A phenylalanine on a helix near the start of the target chain meets side chains from both CDR1 and CDR2 of the nanobody studied here. The target is a transcription regulator PadR N-terminal domain-containing protein, and the site spans several helices and a short loop. All structures and binding effects described here come from computation rather than measurement.

Target sequence: MTLNRKFFLGFIRIHILHKASQGEIYGVQMIKELENHGYEVSPGTMYPILHALEREGFLKSRKENVQGKIRKYYRITGKGQKILTESRKKVSELTREIMV

Starting nanobody: QVQLVESGGGSVQAGGSLRLSCAASGSISRFFAVGWFRQAPGKEREGVAALVIAIDVTYYANSVKGRFTVSLDNAKNTVYLQMNSLKPEDTALYYCAALDAKSLRSSSGPGYLYWGQGTQVTVSA

Modelled complex:
């Protein structure tokens, strides 16, 4: 895996946390959101990432019956918000270095 | 393929304001970041401000913090640089540049920038 691919996957995690800080999210919604920003992320990549973020304590899920189907909603936790804040500072610093 | 066009430059007296525009030919939401750079005669080009579009993270050079604000209008495919309390040392040719989100996957790295032609800002004492 190239260095840029490790950065890309890390940015996807930050992007998920960013959207989760604005309100509850779910898998299909996030795939569409990333696609709108030019990031192609399959369900086979998205759902393991969401699972990992919950296992790490950055997201918390709940299930809801939506029109007869179970949908898993994720919200950001206090731990997730702390990591998001730190990560945003690092992204800002990296952006300065990449674009100078 | 992607074109960036700056506008809004001009001449203003110290203490004045200008708003620069960076209009993109394609969907601006697909960029990872858009940055503003400036180059004064005889000086190296320097980064002024940047916006990481998808997560709304901003960066400002120390020399412009509190005076300049970067913002995005998705509907107009335009990034703005609001410049307030302008000083003679802000005189420069201002450029916008964009980093494509797909460049983050490239083995050659995220260093691919699309540059505009620049717009002149002149601040008189």
């Amino acid at each position: 895996m190239t260095l840029n691919r490790k950065f890309f996957l890390g940015f996807i995690r930050i992007h998920i946390l960013h959207k989760a800080s604005q309100g509850e999210i779910y898998g299909v919604q996030m795939i569409k959101e990333l696609e709108n920003h030019g990031y192609e992320v399959s369900p086979g990549t998205m759902y393991p990432i969401l699972h990992a973020l919950e296992r790490e304590g950055f997201l918390k899920s709940r299930k809801e019956n939506v029109q007869g189907k179970i949908r898993k909603y994720y919200r950001i936790t206090g731990k997730g918000q702390k990591i998001l804040t730190e990560s945003r500072k690092k992204v800002s610093e990296l952006t300065r270095e990449i674009m100078v | 393929q992607v074109q960036l066009v700056e506008s809004g430059g001009g001449s203003v007296q110290a203490g004045g304001s200008l708003r620069l525009s960076c209009a993109a030919s394609g969907s601006i939401s697909r960029f990872f970041a858009v940055g503003w750079f400036r180059q004064a005669p005889g000086k190296e080009r320097e980064g002024v401000a940047a916006l990481v579009i998808a997560i709304d993270v901003t960066y400002y050079a120390n020399s412009v913090k509190g005076r300049f604000t970067v913002s995005l209008d998705n509907a107009k495919n335009t990034v703005y640089l609001q410049m307030n309390s302008l000083k003679p040392e802000d005189t420069a040719l201002y450029y916008c540049a964009a980093l494509d989100a797909k460049s983050l996957r490239s083995s050659s790295g995220p260093g691919y920038l699309y540059w505009g032609q620049g717009t002149q800002v002149t601040v008189s004492a």

Numbering runs sequentially along each chain and follows no antibody scheme. The phenylalanine is target Phe11. The binder's CDR1 also reaches target residues Glu35 to His37, its CDR2 lies along the helix bearing Arg88, Val91 and Arg96, and its CDR3 approaches Asn4, Phe7, Phe8 and Tyr39. Each variant is made from, and compared with, the best design so far, called the reference. All mutations are in the binder.

Ile53Gln+Tyr59His alters CDR2, where Ile53 grazes target His37 and Tyr59 packs against target Arg96. Predicted affinity decreases relative to the reference. His59 still meets Arg96, Gln53 finds no steady partner, and binder Arg30 loses its hydrogen bond to the backbone of target Glu35. New CDR3 packing on target Ile98 and Met99 evidently does not compensate, and the cost cannot be assigned to either mutation.

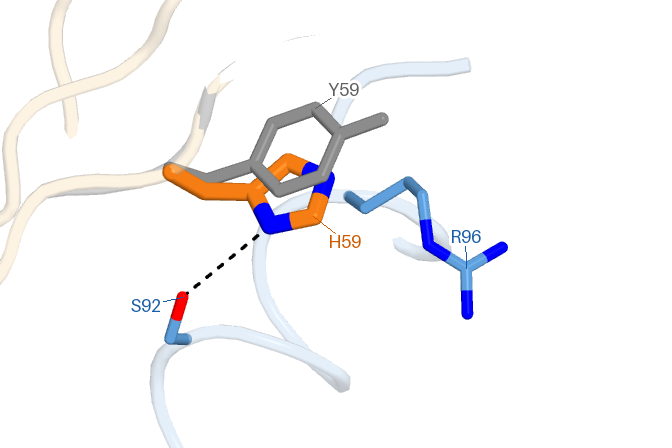
Tyr59His beside target Ser92 and Arg96, with the old side chain in gray, the new one in orange and target residues in blue. Throughout, dashed lines are the polar contacts of just the one model drawn; the description keeps to bonds found in a majority of the models.

Ile55Tyr replaces a CDR2 side chain lodged among target Phe11, His15, His18 and Val91, at a position whose backbone hydrogen-bonds to target Arg88. The mutation renders the binder far less potent in the prediction. No reliable pose emerges, so new contacts cannot be described. A rigid phenol is probably too bulky for a recess that accommodates isoleucine.

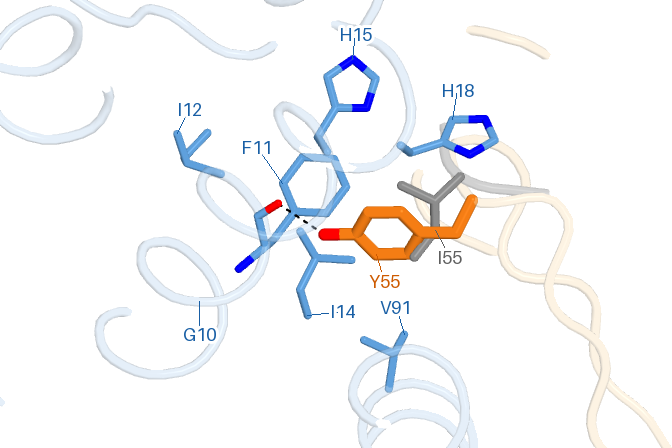
Ile55Tyr among target Phe11, Ile14, His15, His18 and Val91.

Phe32Leu+Val34Thr+Leu104Asn spans CDR1 and CDR3. Phe32 rests on target Phe7 and Phe11, Val34 brushes target Met99, and Leu104 also lies against Phe7. In computed binding, this variant is severely impaired. Its placement on the target is uncertain. Each mutation shrinks a nonpolar side chain or makes it polar, which plausibly leaves the target's aromatic rings poorly covered, though the individual effects are unknown.

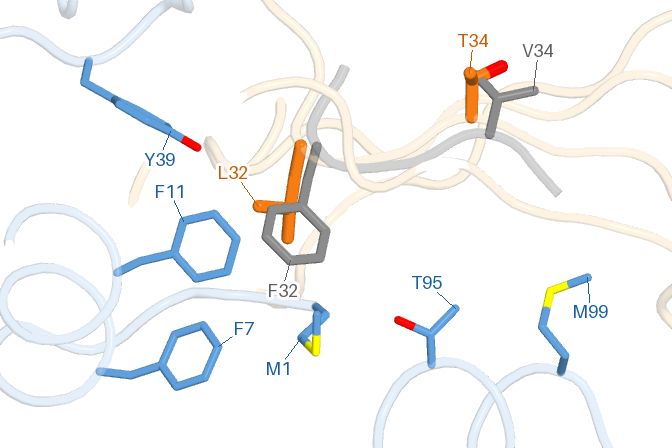
Phe32Leu+Val34Thr with target Phe7, Phe11, Tyr39, Thr95 and Met99.

Ser107Asn changes a CDR3 residue in marginal contact with target Asn4. Its predicted effect on binding is neutral, and the reference stands. Asn107 only skims target Thr2, while binder Leu113 gains packing on target Met99. One peripheral polar contact appears to have been traded for another.

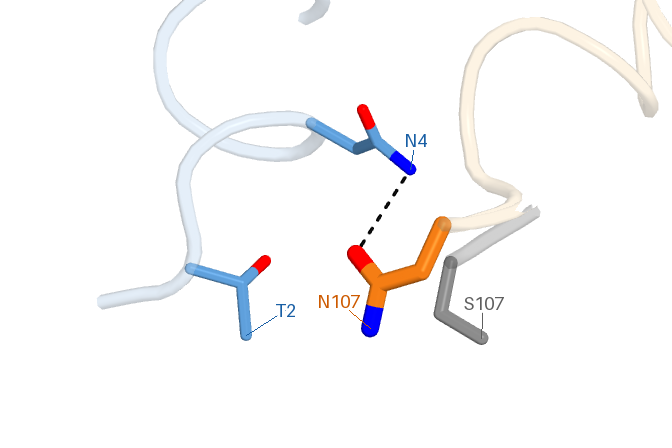
Ser107Asn near target Thr2 and Asn4.

Tyr112Phe removes the hydroxyl from a CDR3 ring that has no steady contact with the target. Modelled affinity increases, and the variant becomes the reference. Phe112 packs on target Ile98 and Met99. Neither of those side chains is a good partner for a hydroxyl, so its removal probably lets the ring settle there without the cost of burying a polar group.

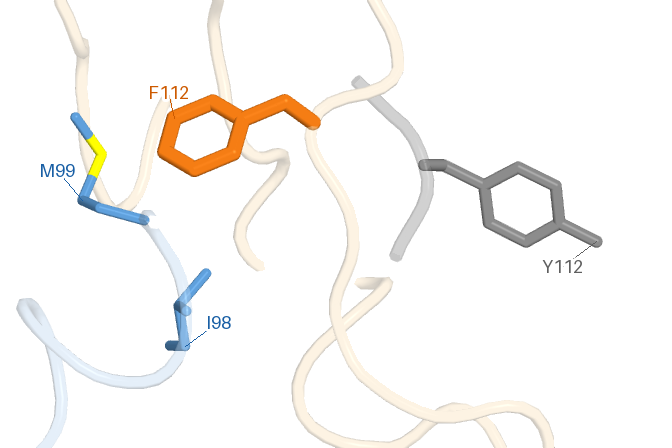
Tyr112Phe with target Ile98 and Met99, the old binder laid onto the new pose.

Arg30Val+Tyr59Arg changes one residue each in CDR1 and CDR2. Arg30 hydrogen-bonds to the backbone of target Glu35, and Tyr59 now lies across target Thr95, Arg96 and Met99. The pair is predicted to make the binder much less potent. Val30 loses the hydrogen bond and merely grazes the target. Arg59 forms a salt bridge with target Glu93, but gives up Thr95 and Met99 and places its positive charge beside Arg96. Lost packing, repulsion and the missing bond may together outweigh the new ion pair.

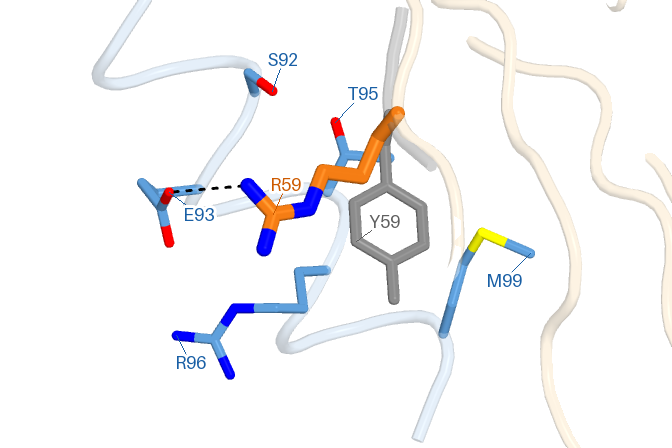
Tyr59Arg with target Glu93, Thr95, Arg96 and Met99.

Lys102Arg exchanges basic residues at a CDR3 position with no lasting target contact. Binding-wise, the variant is predicted to be unchanged, and it is not retained. Arg102 also stays clear of the target, as suits a conservative exchange outside the contact surface.

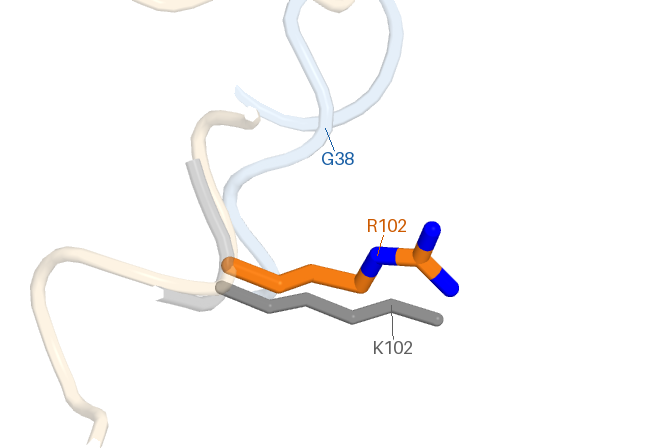
Lys102Arg and target Gly38.

Asp56Gly+Arg105Gln removes two charges. Asp56 in CDR2 hydrogen-bonds through its backbone to target Arg88, and Arg105 in CDR3 packs on target Phe8. The computed effect is neutral, leaving the reference in place. Gly56 loses its bond, whereas Gln105 keeps Phe8, packs on target Glu40 and bonds to that residue's backbone. Binder Lys102 also gains a salt bridge with Glu40. The gains and losses may cancel, or all may be minor.

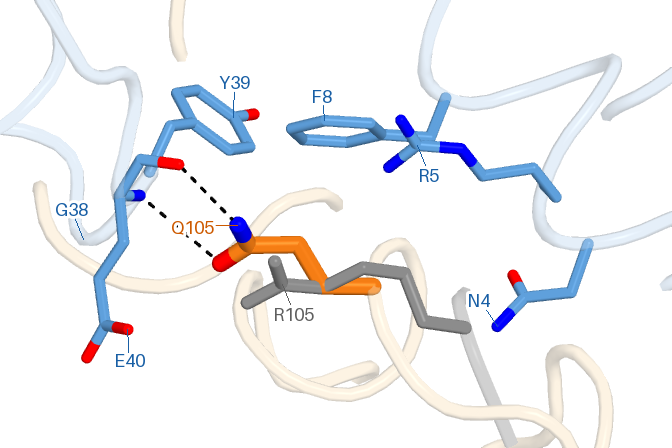
Arg105Gln with target Arg5, Phe8, Tyr39 and Glu40.

Ile55Val removes one carbon from the side chain that, in the present reference, touches target Phe11, Ile14, His15, His18 and Val91. Affinity is predicted to decrease. Val55 keeps the backbone bond to target Arg88 but no longer reaches Ile14 or Val91. Valine apparently underfills the recess. Taken with the tyrosine variant, this suggests a narrow tolerance for size.

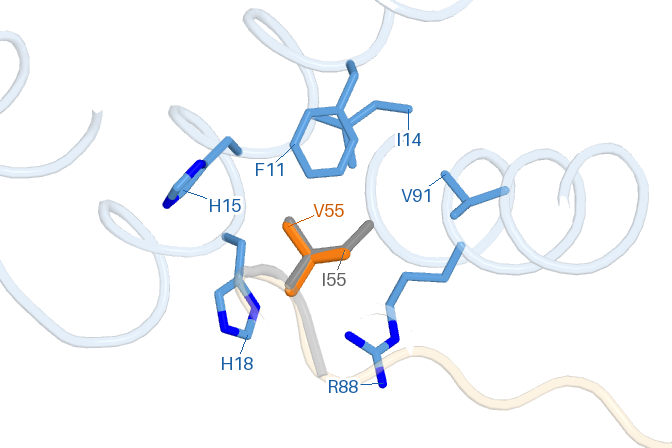
Ile55Val with target Phe11, Ile14, His15, His18, Arg88 and Val91.

Ile55Met+Phe112Gln changes that same isoleucine together with the ring resting on target Ile98 and Met99. The mutations render the binder far less potent in the model. Met55 misses target His15 and Val91, Gln112 has no stable contact, and binder Tyr59 loses target Met99. A flexible, unbranched chain may fit the recess poorly, and an amide is ill suited to a nonpolar patch, but their shares of the loss are unresolved.

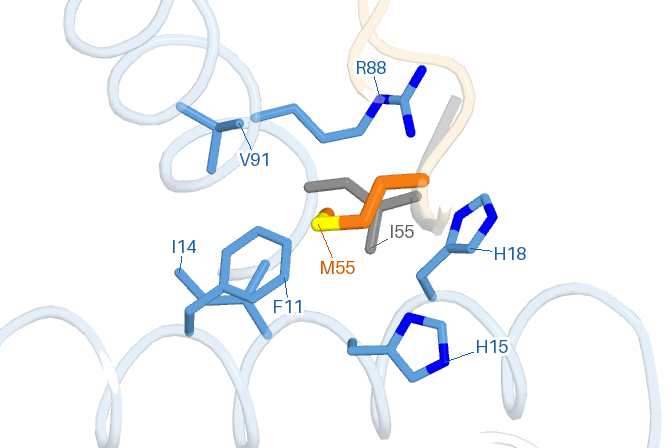
Ile55Met with target Phe11, Ile14, His15, His18, Arg88 and Val91.

Arg105Gln alone alters the residue lying on target Phe8. Expected binding is essentially unchanged, so the reference keeps its arginine. Gln105 preserves the packing and hydrogen-bonds to the backbone of target Glu40, while binder Ala101 and Ser107 pick up contacts with target Gly38 and Asn4, respectively. The positive charge seems dispensable, and the added contacts bring no evident benefit.

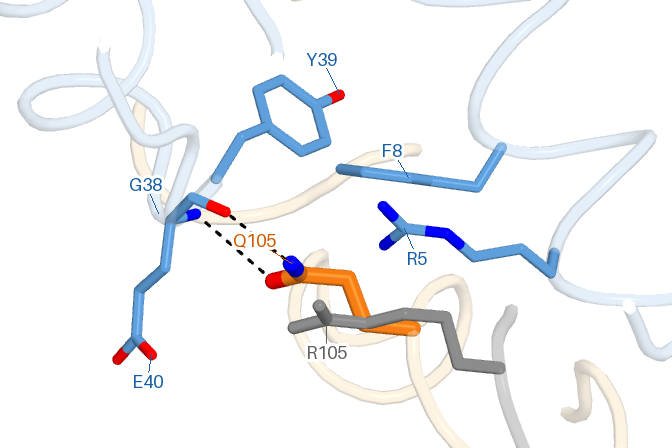
Arg105Gln with target Arg5, Phe8, Gly38, Tyr39 and Glu40.

Ile55Arg+Thr58Ser+Ala101Thr combines a change in the recess beside target Phe11 with two others. Thr58 makes a backbone hydrogen bond to target Ser92, and Ala101 packs on target Tyr39. The predicted effect is strongly unfavorable, and no pose can be trusted. Arg55 is a likely cause, since it would force a long, charged chain into a largely nonpolar space near target Arg88, but the other mutations may contribute.

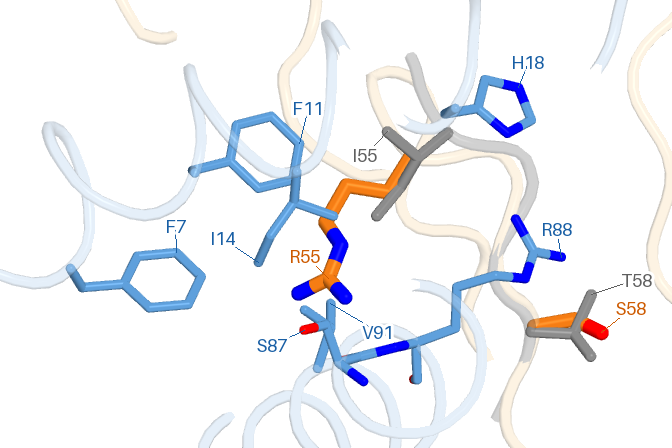
Ile55Arg+Thr58Ser with target Phe11, Ile14, His18, Arg88 and Val91, the variant laid onto the earlier design's pose.

Arg30Gln+Ser103Thr+Arg105Leu replaces the arginine bonded to the backbone of target Glu35, a CDR3 serine with no steady partner, and the arginine on target Phe8. Computed affinity is maintained, and the mutations are not carried forward. Gln30 packs on target His37, Thr103 stays out of contact, and Leu105 shifts to target Asn4, adding a backbone hydrogen bond. Neither arginine appears essential when its replacement finds another contact.

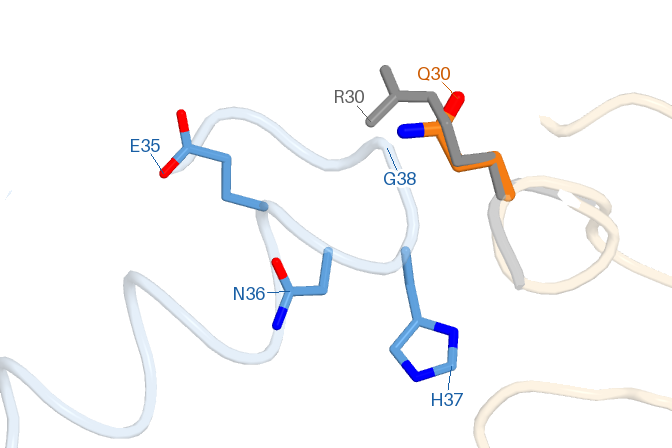
Arg30Gln with target Glu35, Asn36, His37 and Gly38.

Ile55Leu+Ser106Gly+Phe112Tyr puts an isomer in the recess, changes a serine whose backbone bonds to target Asn4, and restores the hydroxyl to the ring on target Ile98 and Met99. The combination is predicted to leave the binder much less potent. Leu55 retains all of isoleucine's partners, so its contacts do not explain the loss. Gly106 loses its bond, Tyr112 disengages, and binder Ala50 and Tyr59 come away from target Met99. The reversion fits the earlier preference for phenylalanine, although it need not account for the whole drop.

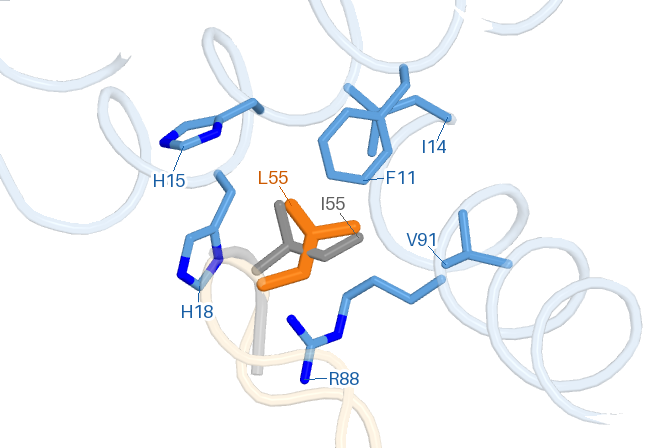
Ile55Leu with target Phe11, Ile14, His15, His18, Arg88 and Val91.

Ile53Ser+Leu99Met+Arg105Ile changes binder residues that respectively brush target His37, pack on Ile98 and pack on Phe8. In modelled binding the variant is unchanged, and the reference stays. Ser53 and the binder's new Met99 keep their predecessors' contacts, while Ile105 moves to target Asn4. Backbone bonds from binder Thr58 and Ser106 disappear without apparent penalty, which suggests some latitude in these parts of the interface.

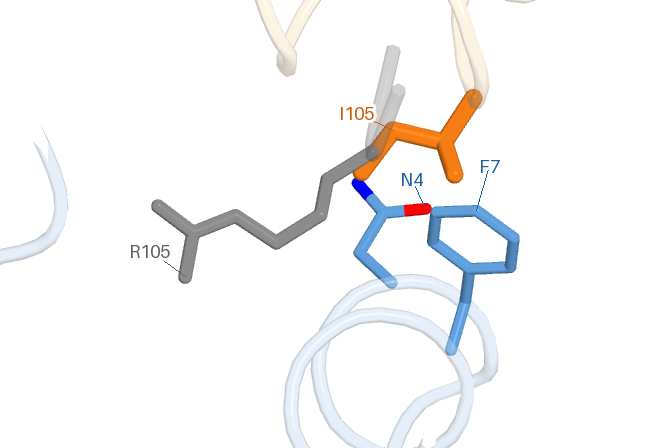
Arg105Ile with target Asn4 and Phe7, the old binder laid onto the new pose.

Phe31Leu+Leu104Val+Pro110Leu exchanges nonpolar residues. Phe31 in CDR1 has no steady target contact, while in CDR3 Leu104 packs on target Phe7 and Pro110 on target Ile98. The predicted effect is favorable, and this variant becomes the reference. Leu31 remains out of contact, Val104 keeps Phe7, and Leu110 reaches target Phe7 and Leu94 in place of Ile98. Better coverage of this hydrophobic surface is a plausible reason, though no mutation is isolated. Binder Arg105 now sits close to the like charge of target Arg5.

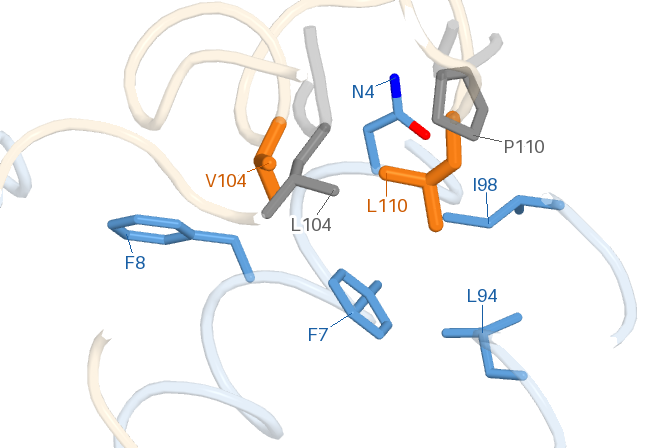
Leu104Val+Pro110Leu with target Phe7, Phe8, Leu94 and Ile98.

Arg105Gln+Ser107Gly changes that arginine, which also packs on target Phe8 and bonds to the backbone of Glu40, along with the serine skimming target Asn4. Predicted affinity increases, and both mutations are kept. Gln105 preserves the Phe8 contact and the bond, adds packing on target Tyr39 and Glu40, and removes the charge near Arg5. Gly107 makes a backbone hydrogen bond to Asn4. Because Arg105Gln alone was neutral in an earlier reference, the gain may arise from the glycine, from the pairing, or from relief of a repulsion absent before.

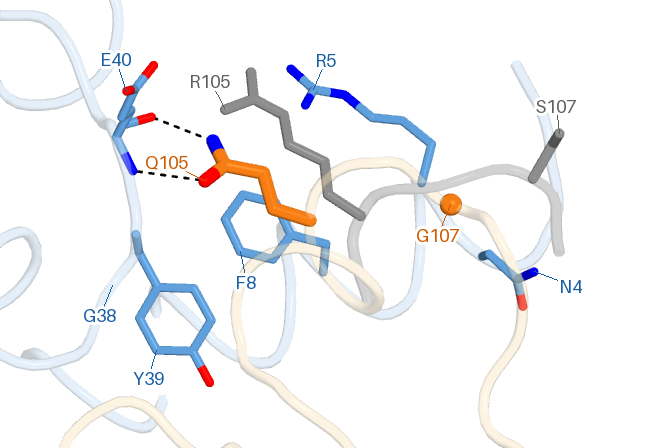
Arg105Gln+Ser107Gly with target Asn4, Arg5, Phe8, Tyr39 and Glu40.

The best design overall is Phe31Leu+Leu104Val+Arg105Gln+Ser107Gly+Pro110Leu+Tyr112Phe. It is predicted to bind far better than the starting nanobody, and its interface is modelled with confidence.

Final nanobody: QVQLVESGGGSVQAGGSLRLSCAASGSISRLFAVGWFRQAPGKEREGVAALVIAIDVTYYANSVKGRFTVSLDNAKNTVYLQMNSLKPEDTALYYCAALDAKSVQSGSGLGFLYWGQGTQVTVSA

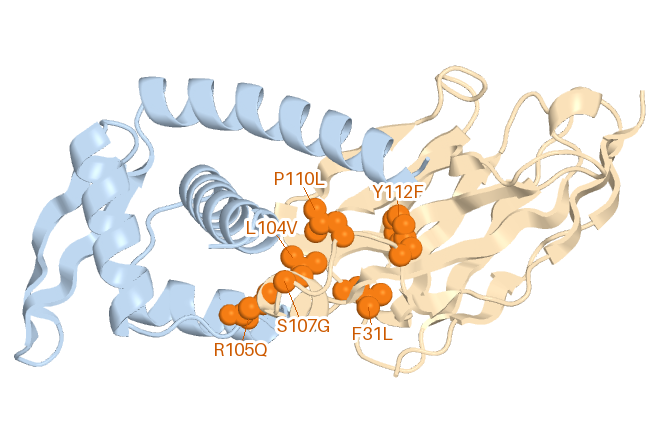
The whole final complex, with the target in pale blue, the binder in pale orange and side chains that differ from the start as orange spheres.

For this target, the predictions favor closely fitted nonpolar side chains. The clearest case is binder Ile55, in the recess formed by target Phe11, Ile14, His15, His18 and Val91. Valine and tyrosine each fare worse alone, and methionine, leucine and arginine appear only in much poorer combinations. Position 112 favors phenylalanine against target Ile98 and Met99, where the more polar tyrosine and glutamine fail to settle. The best design also covers target Phe7 with binder Phe32, Val104 and Leu110 and keeps Tyr59 across target Thr95, Arg96 and Met99, although the evidence for these comes from combined mutations.

The polar margin is more permissive. Binder position 105 accepts several side chains, and glutamine there, paired with Gly107, is favored in the final setting, where the two bond to target Glu40 and Asn4. The predictions argue against overfilling or underfilling the recess, against polar groups on the hydrophobic patches and, more tentatively, against positive charge beside target Arg5 or Arg96.